Nanobody mutations against an archaeal translation elongation factor-like protein

The target is a translation elongation factor-like protein from a Candidatus Diapherotrites archaeon, possibly a single domain of it: MDTENVVVEVGEVYNIKGIGIVIGAKIINGVLKPSMKASINGKNAIVRIIEDRGLKLLQARTGENVAVNLYGIERQDIQKGSQIEFT

The starting nanobody, numbered sequentially along its chain, is: EVQLVESGGGLVQAGGSLRLFCAASGFTVSTADMAWLRQAPGKRREWVALIKSDGSTRYADSVKDRFTISRDNAKNTVSLQMNSLKPEDTAIYFCARYVGPFRYLWGQGTQVTVSS

Predicted starting complex, target first:
């Protein structure tokens, strides 16, 4: 159940004081969940929080647009419009 | 100036219903992502319900199937219908406009008290 490829398209990227890196994310394929990870610019990005307009979610499904707080990377590591594969 | 003014709060018996209203000024609710949050005594403010600009809605699990968020574009208002109220729903309820990740503009809140 947890082995599906999860692909996300990156929208706006924010660096929010006290929270860290947050991206706007459209789920292109699969189901995104907290603790999933991706390799971005040689770094290990980890999903901490998924929110839909401030409502904390346990998951985000294909077709949804959510905000995702990522740990382990910096703002310059992520580009608007790129696609990220999470596992 | 952007303002959000909540109304409709009050005292209600458990199992009862209440409808909250949020009057918005300084922006158009139909183009905004609007939410209701609540804060119980001694607890952090928590999300209750969300209506997005595209009309889609979301609810916290604790209120799902009991609460309904809606909007009236002609009156520029958002409302929250609360049915089957429980004592744990007692809180100050806030109308909010989402303005970015983890950022909201808040109203002053309206008290809802559910007696057992």
């Amino acid at each position: 159940m947890d082995t599906e490829n999860v692909v996300v398209e990156v929208g706006e990227v924010y660096n929010i004081k006290g929270i860290g890196i947050v991206i706007g994310a459209k789920i292109i394929n699969g189901v995104l969940k907290p603790s999933m990870k991706a390799s971005i610019n040689g770094k290990n990005a980890i999903v901490r929080i998924i929110e839909d307009r401030g409502l904390k979610l346990l998951q985000a499904r294909t077709g949804e647009n959510v905000a995702v707080n990522l740990y382990g990377i910096e703002r310059q590591d992520i580009q608007k419009g790129s696609q990220i594969e999470f596992t | 100036e952007v303002q959000l003014v909540e109304s409709g709060g009050g005292l209600v018996q458990a199992g009862g219903s209440l409808r909250l209203f949020c009057a918005a000024s300084g922006f158009t609710v139909s183009t905004a992502d609007m939410a209701w949050l609540r804060q119980a005594p001694g607890k952090r403010r928590e999300w209750v319900a969300l209506i997005k600009s595209d009309g889609s809605t979301r609810y916290a699990d604790s209120v799902k199937d009991r609460f309904t968020i809606s909007r009236d574009n002609a009156k520029n208002t958002v409302s929250l219908q609360m049915n089957s109220l429980k004592p744990e729903d007692t809180a100050i309820y806030f109308c909010a406009r989402y303005v970015g990740p983890f950022r909201y503009l808040w109203g002053q809140g309206t008290q809802v008290t559910v007696s057992s």

Every structure and outcome here reflects how a prediction model sees the interface, and none comes from an experiment.

1. Q: What does Y104N do, given that the binder's Tyr104, in CDR3, rests against target Gly54? A: The mutant ranks lower than the starting design, which remains the parent sequence. It has no reliable docked position. A glycine leaves backbone exposed, and a flat ring may cover that better than a small amide.

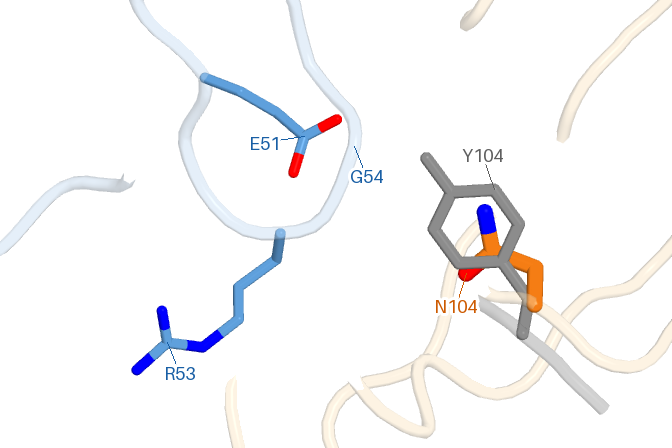
Y104N is shown near target Glu51, Arg53 and Gly54, with the old side chain gray, the new one orange and target residues blue. Throughout, dashed lines are the polar contacts of just the one model drawn; the text follows the consensus of the predictions, so the two can differ.

2. Q: How does R58T+F102I fare? In CDR2, Arg58 forms salt bridges with target Asp52 and Glu64 and touches Leu55, while CDR3's Phe102 lies on target Ile19, Val22, Ile49 and Glu51. A: It underperforms in silico and is dropped. Its placement is uncertain, and either the lost charge pairing or the smaller hydrophobic side chain could be responsible.

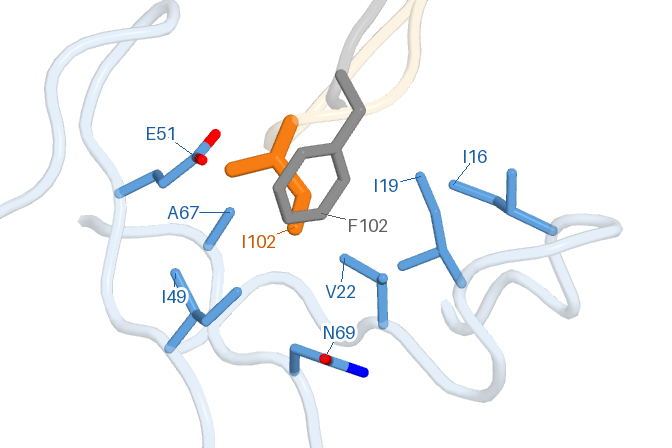
F102I is shown with target Ile19, Val22, Ile49 and Glu51.

3. Q: What about K52Y+G100F? CDR2's Lys52 pairs with target Asp52 but also lies against the like-charged target Arg53, and CDR3's Gly100 makes no lasting contact. A: This mutant is predicted to bind far better and becomes the parent sequence. Tyr52 packs against Arg53 and hydrogen-bonds to its backbone, while Phe100 covers target Tyr14 and Ala67. The binder's Pro101 gains target Ile16, though its Asp33 loses a salt bridge to Arg53. Relieved repulsion and added hydrophobic burial may both help, but their shares cannot be separated.

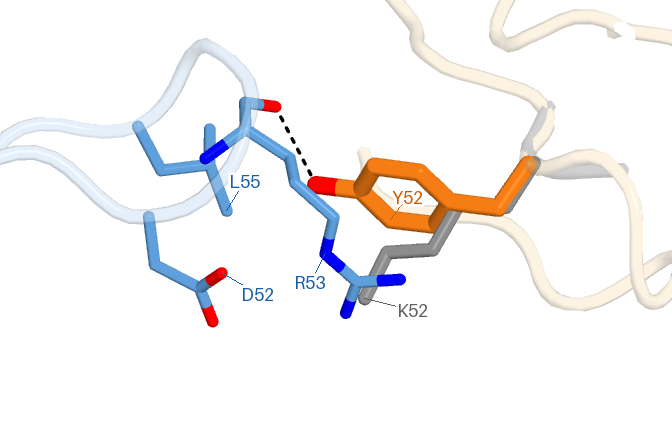
K52Y is shown with target Asp52, Arg53 and Leu55.

4. Q: What follows from Y52I+P101N, where Tyr52 holds target Arg53 and Pro101 sits on target Tyr14, Ile16 and Val22? A: The mutant ranks far lower, with no dependable binding position, and is set aside. Isoleucine offers no side-chain hydrogen bond, and asparagine brings a polar group to a greasy surface, so either could be costly.

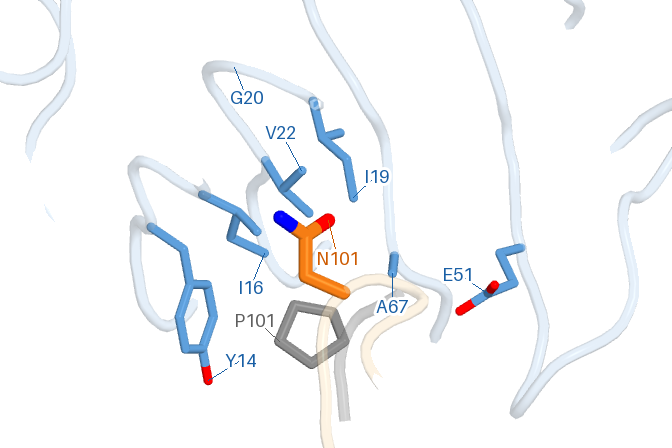
P101N is shown with target Tyr14, Ile16 and Val22.

5. Q: How does R58T+F102R compare? Arg58 now touches only target Leu55. Phe102 contacts target Ile19, Val22, Ile49, Ala67 and Asn69, and both packs against Glu51 and bonds to it through the backbone. A: Predicted binding is much worse, so the parent sequence stays. No clear arrangement emerges. Arginine could in principle pair with Glu51, but its charge probably suits the surrounding hydrophobic residues poorly, and losing Arg58 may also matter.

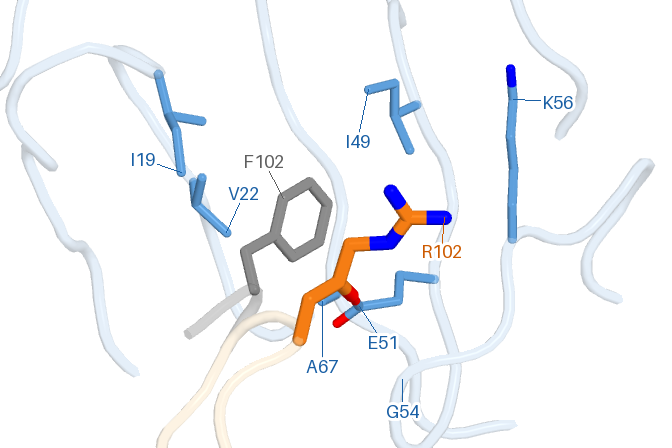
F102R is shown with target Ile19, Val22, Ile49 and Glu51.

6. Q: What happens when P101F replaces the proline lying on target Tyr14, Ile16 and Val22? A: The mutant outperforms the parent sequence in silico and takes its place. Phe101 settles onto target Ile19, Val22, Ile49, Glu51 and Asn69, with a backbone hydrogen bond to Glu51. The binder's Phe102 gives up Ile19 and Val22 and reaches target Gly54, while its Tyr52 loses the bond to target Arg53. The larger ring probably fills the hydrophobic strand surface better, and removing proline also frees a backbone NH.

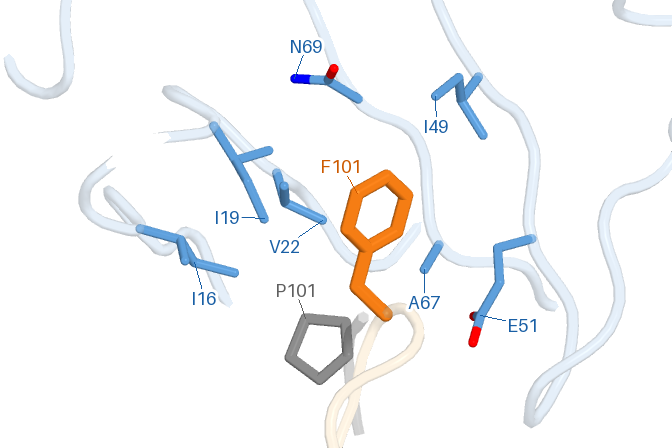
P101F is shown with target Ile19, Val22, Ile49, Glu51 and Asn69.

7. Q: What comes of T31D+R103Q? Thr31 in CDR1 has no consistent target contact, and Arg103 in CDR3 leans on target Ile16. A: The pair ranks higher and is carried into the parent sequence. Asp31 also stays clear of the target, and Gln103 only grazes Ile16 and Ile19. The binder's Phe101 gains Ile16, and its Tyr52 recovers the hydrogen bond to target Arg53. Removing a charge beside the isoleucines might help, but the mutated residues' own contacts explain little.

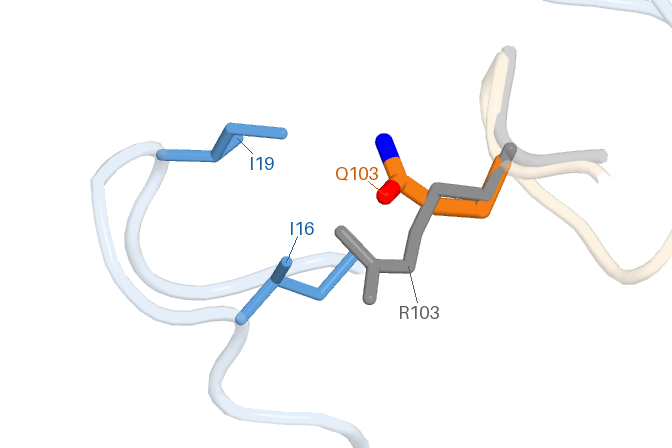
R103Q is shown with target Ile16 and Ile19.

8. Q: What is the effect of Y52F+F101L? Tyr52 bonds to the backbone of target Arg53, and Phe101 spans target Ile16, Ile19, Val22, Ile49, Glu51, Ala67 and Asn69. A: The mutant underperforms badly in silico and is not kept. The model cannot place it with confidence. Both mutations look conservative, yet one removes a hydroxyl and the other a broad ring, and either loss may count.

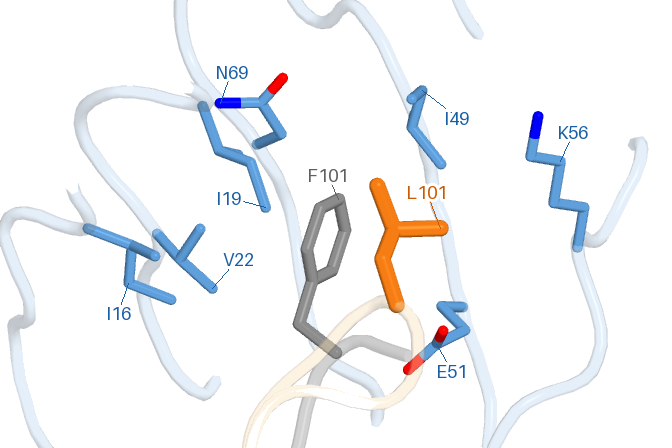
F101L is shown with target Ile16, Ile19, Val22 and Ile49.

9. Q: Where does Y98T+F101Y land? CDR3's Tyr98 hydrogen-bonds to target Glu51 and lies along Glu51, Arg53 and Gly54, while Phe101 covers the target's hydrophobic patch around Val22. A: It ranks far below the parent sequence and is discarded, with no trustworthy docking. Threonine is probably too short to stand in for Tyr98, and a hydroxyl at 101 may be hard to bury.

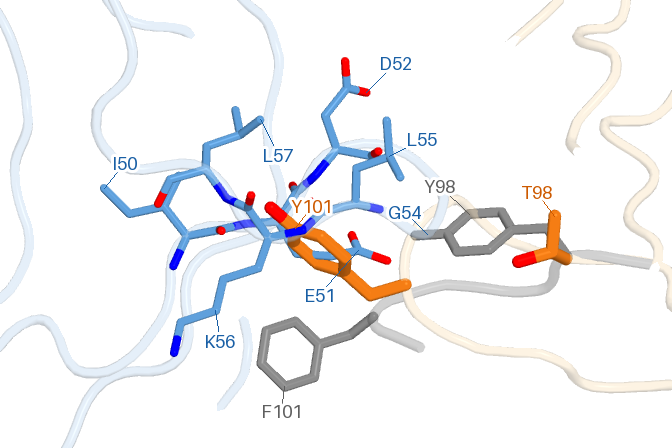
Y98T+F101Y is shown with target Glu51, Asp52, Gly54 and Leu55.

10. Q: What does Y98D+Y104T bring, with Tyr98 bonded to target Glu51 and Tyr104 just brushing target Gly54? A: The mutant is predicted to bind far worse and goes no further. Its position on the target is unresolved. Aspartate may repel Glu51, and both mutations strip away aromatic surface near Gly54.

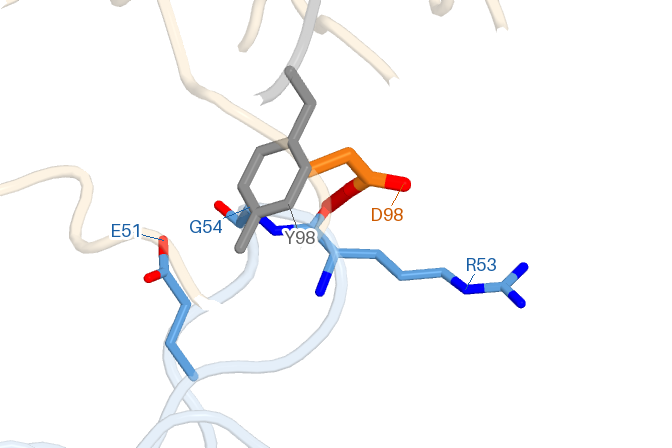
Y98D is shown with target Glu51, Arg53 and Gly54.

11. Q: How does R58M+F102R do? Arg58 rests on target Leu55, and Phe102 now lies along target Ile49, Glu51, Gly54, Leu55 and Lys56, with a backbone bond to Glu51. A: It ranks much lower, leaving the parent sequence unchanged. No firm placement is found. Methionine could plausibly pack against Leu55, so suspicion falls on a positive Arg102 near Lys56, although neither mutation is tested alone.

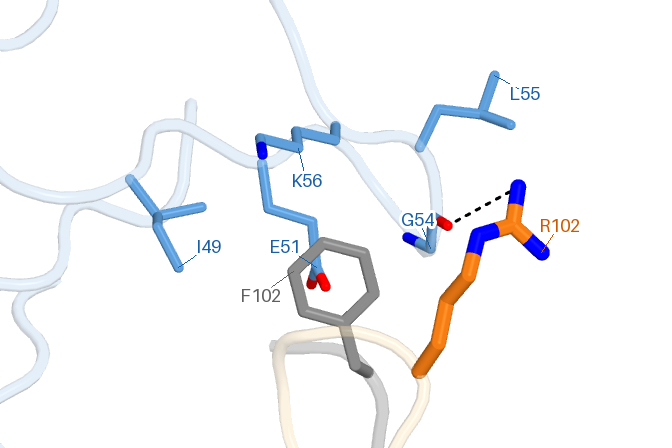
F102R is shown with target Ile49, Glu51, Gly54, Leu55 and Lys56.

12. Q: What does Y52R do to the position where tyrosine packs against target Arg53 and bonds to its backbone? A: In silico, this mutant underperforms by a wide margin and is dropped. Arg52 forms a salt bridge with target Asp52 but sits close to the positive Arg53, as the original lysine did. The binder's Asp33 and Arg58 regain salt bridges, while its Phe101 loses the backbone bond to target Glu51. The added charge pairs apparently cannot make up for the repulsion and the lost tyrosine contacts.

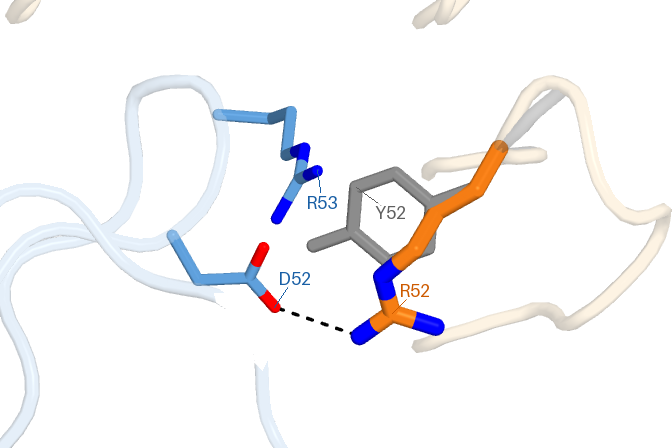
Y52R is shown with target Asp52 and Arg53.

13. Q: What is the result of Y98Q, at the tyrosine that bonds to target Glu51 and lines Arg53 and Gly54? A: Predicted binding is far worse, and Tyr98 stays. The mutant finds no convincing position. Glutamine can also donate hydrogen bonds, which suggests that the ring's reach, rigidity and packing matter too.

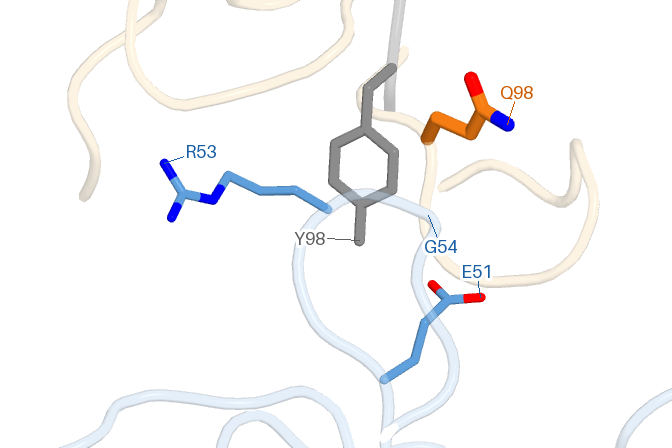
Y98Q is shown with target Glu51, Arg53 and Gly54.

14. Q: How does F101T fare, replacing the ring that covers target Ile16, Ile19, Val22 and Ile49? A: The mutant ranks far lower and is set aside, its docking uncertain. Threonine retains a backbone NH, so that feature alone seems insufficient. A small, partly polar side chain probably leaves the hydrophobic patch poorly covered.

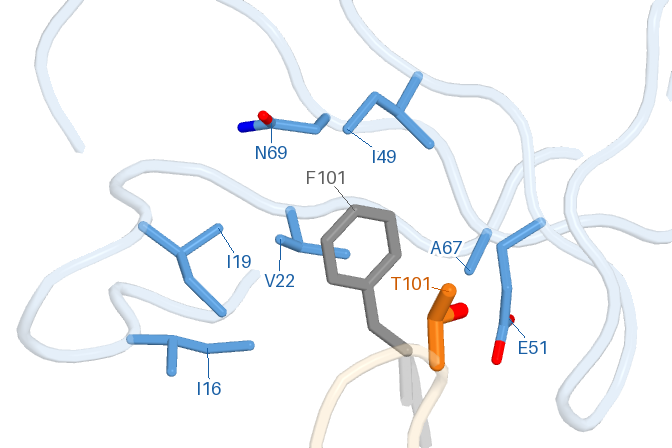
F101T is shown with target Ile16, Ile19, Val22 and Ile49.

15. Q: What about F101N+Q103E, where Phe101 fills that same target patch and Gln103 skims target Ile16 and Ile19? A: It underperforms heavily in silico, and the parent sequence stands. No reliable complex is predicted. Losing Phe101 could be enough to account for this, as the threonine mutant suggests, so the effect of Glu103 is unknown.

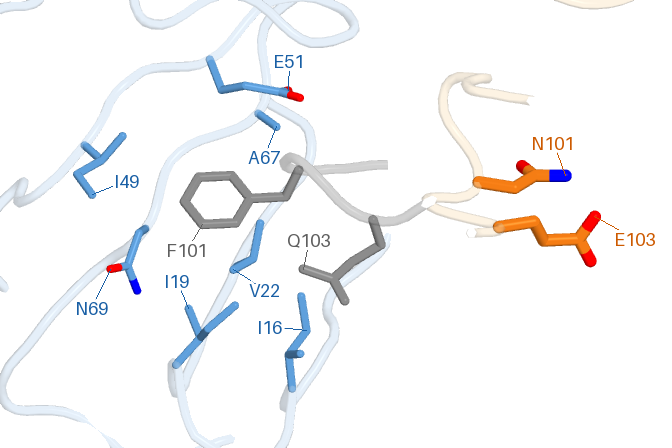
F101N+Q103E is shown with target Ile16, Ile19, Val22 and Ile49.

16. Q: What follows from F100K+F102L? Phe100 lies on target Tyr14 and Ile16, and Phe102 on target Ile49, Glu51 and Gly54 through Lys56. A: The mutant is predicted to bind much worse and is not retained. Lys100 makes no stable contact, and Leu102 keeps only Glu51, through packing and the backbone bond. The binder's Phe101 also loses Ile16 and its own bond to Glu51. New hydrogen bonds from binder Tyr52 and Tyr104 to the target backbone seem not to offset the lost packing.

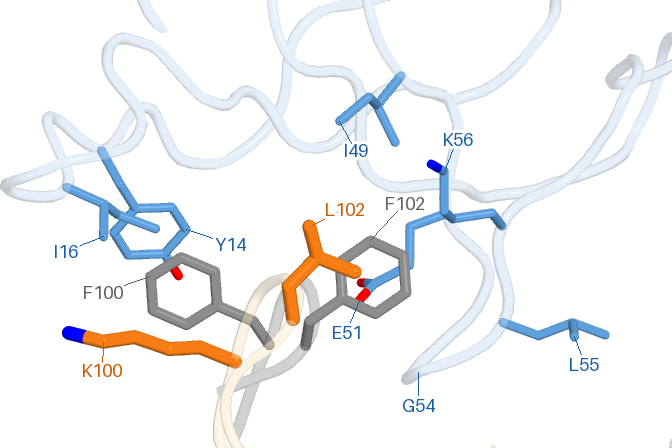
F100K+F102L is shown with target Tyr14, Ile16, Ile49, Glu51 and Leu55.

17. Q: How does F100V+F101N compare, with Phe100 on target Tyr14 and Ile16 and Phe101 on the adjoining patch around Val22? A: It ranks far lower and is discarded, with no well-defined binding position. Two rings leave the hydrophobic surface together, which probably explains the drop but reveals little about valine itself.

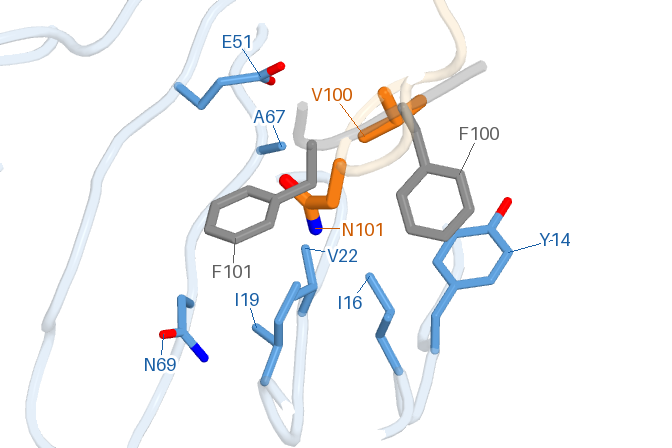
F100V+F101N is shown with target Tyr14, Ile16, Ile19 and Val22.

18. Q: What does Y104S do, when Tyr104 only lightly touches target Gly54? A: The mutant is predicted to bind far worse, so Tyr104 is kept. Its placement is again uncertain. So faint a contact does not explain the drop, and the ring may instead support the shape of CDR3.

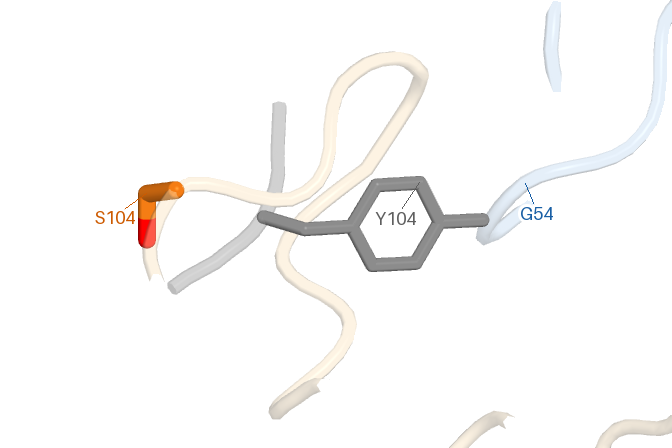
Y104S is shown with target Gly54.

The best design overall is mutant 7, which carries T31D+K52Y+G100F+P101F+R103Q. It ranks far higher than the start and has a confidently predicted interface: EVQLVESGGGLVQAGGSLRLFCAASGFTVSDADMAWLRQAPGKRREWVALIYSDGSTRYADSVKDRFTISRDNAKNTVSLQMNSLKPEDTAIYFCARYVFFFQYLWGQGTQVTVSS

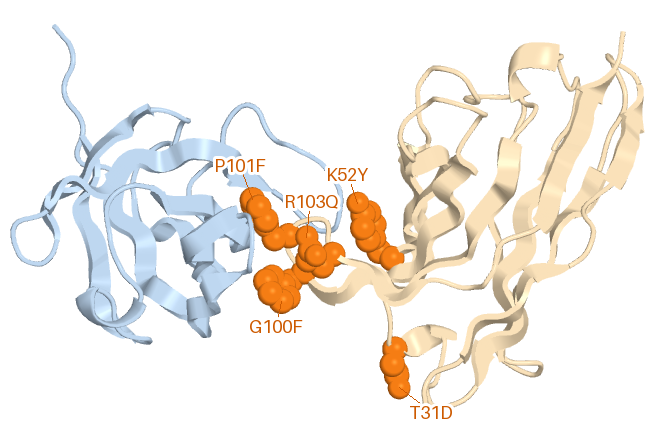
The final complex is shown with the target pale blue, the binder pale orange and the side chains that differ from the start as orange spheres.

For this target, the predictions favor a run of aromatic side chains in CDR3. Phe101 is central, covering the target's strands at Ile16, Ile19, Val22 and Ile49. Phe100 extends the cover to target Tyr14, and Phe102 reaches the target loop from Gly54 to Lys56, although the case for these two comes from paired mutations. Target Glu51 takes backbone hydrogen bonds from Phe101 and Phe102 and another hydrogen bond from Tyr98.

At binder position 52, the predictions favor a neutral tyrosine that packs against target Arg53 and bonds to its backbone. The binder's Trp47, Leu50 and Arg58 rest on target Leu55, and Tyr104 is worth keeping despite its slight contact. They argue against a positive charge at 52, even one that gains a salt bridge, and against trading the rings at 98, 100, 101, 102 and 104 for smaller, polar or charged side chains.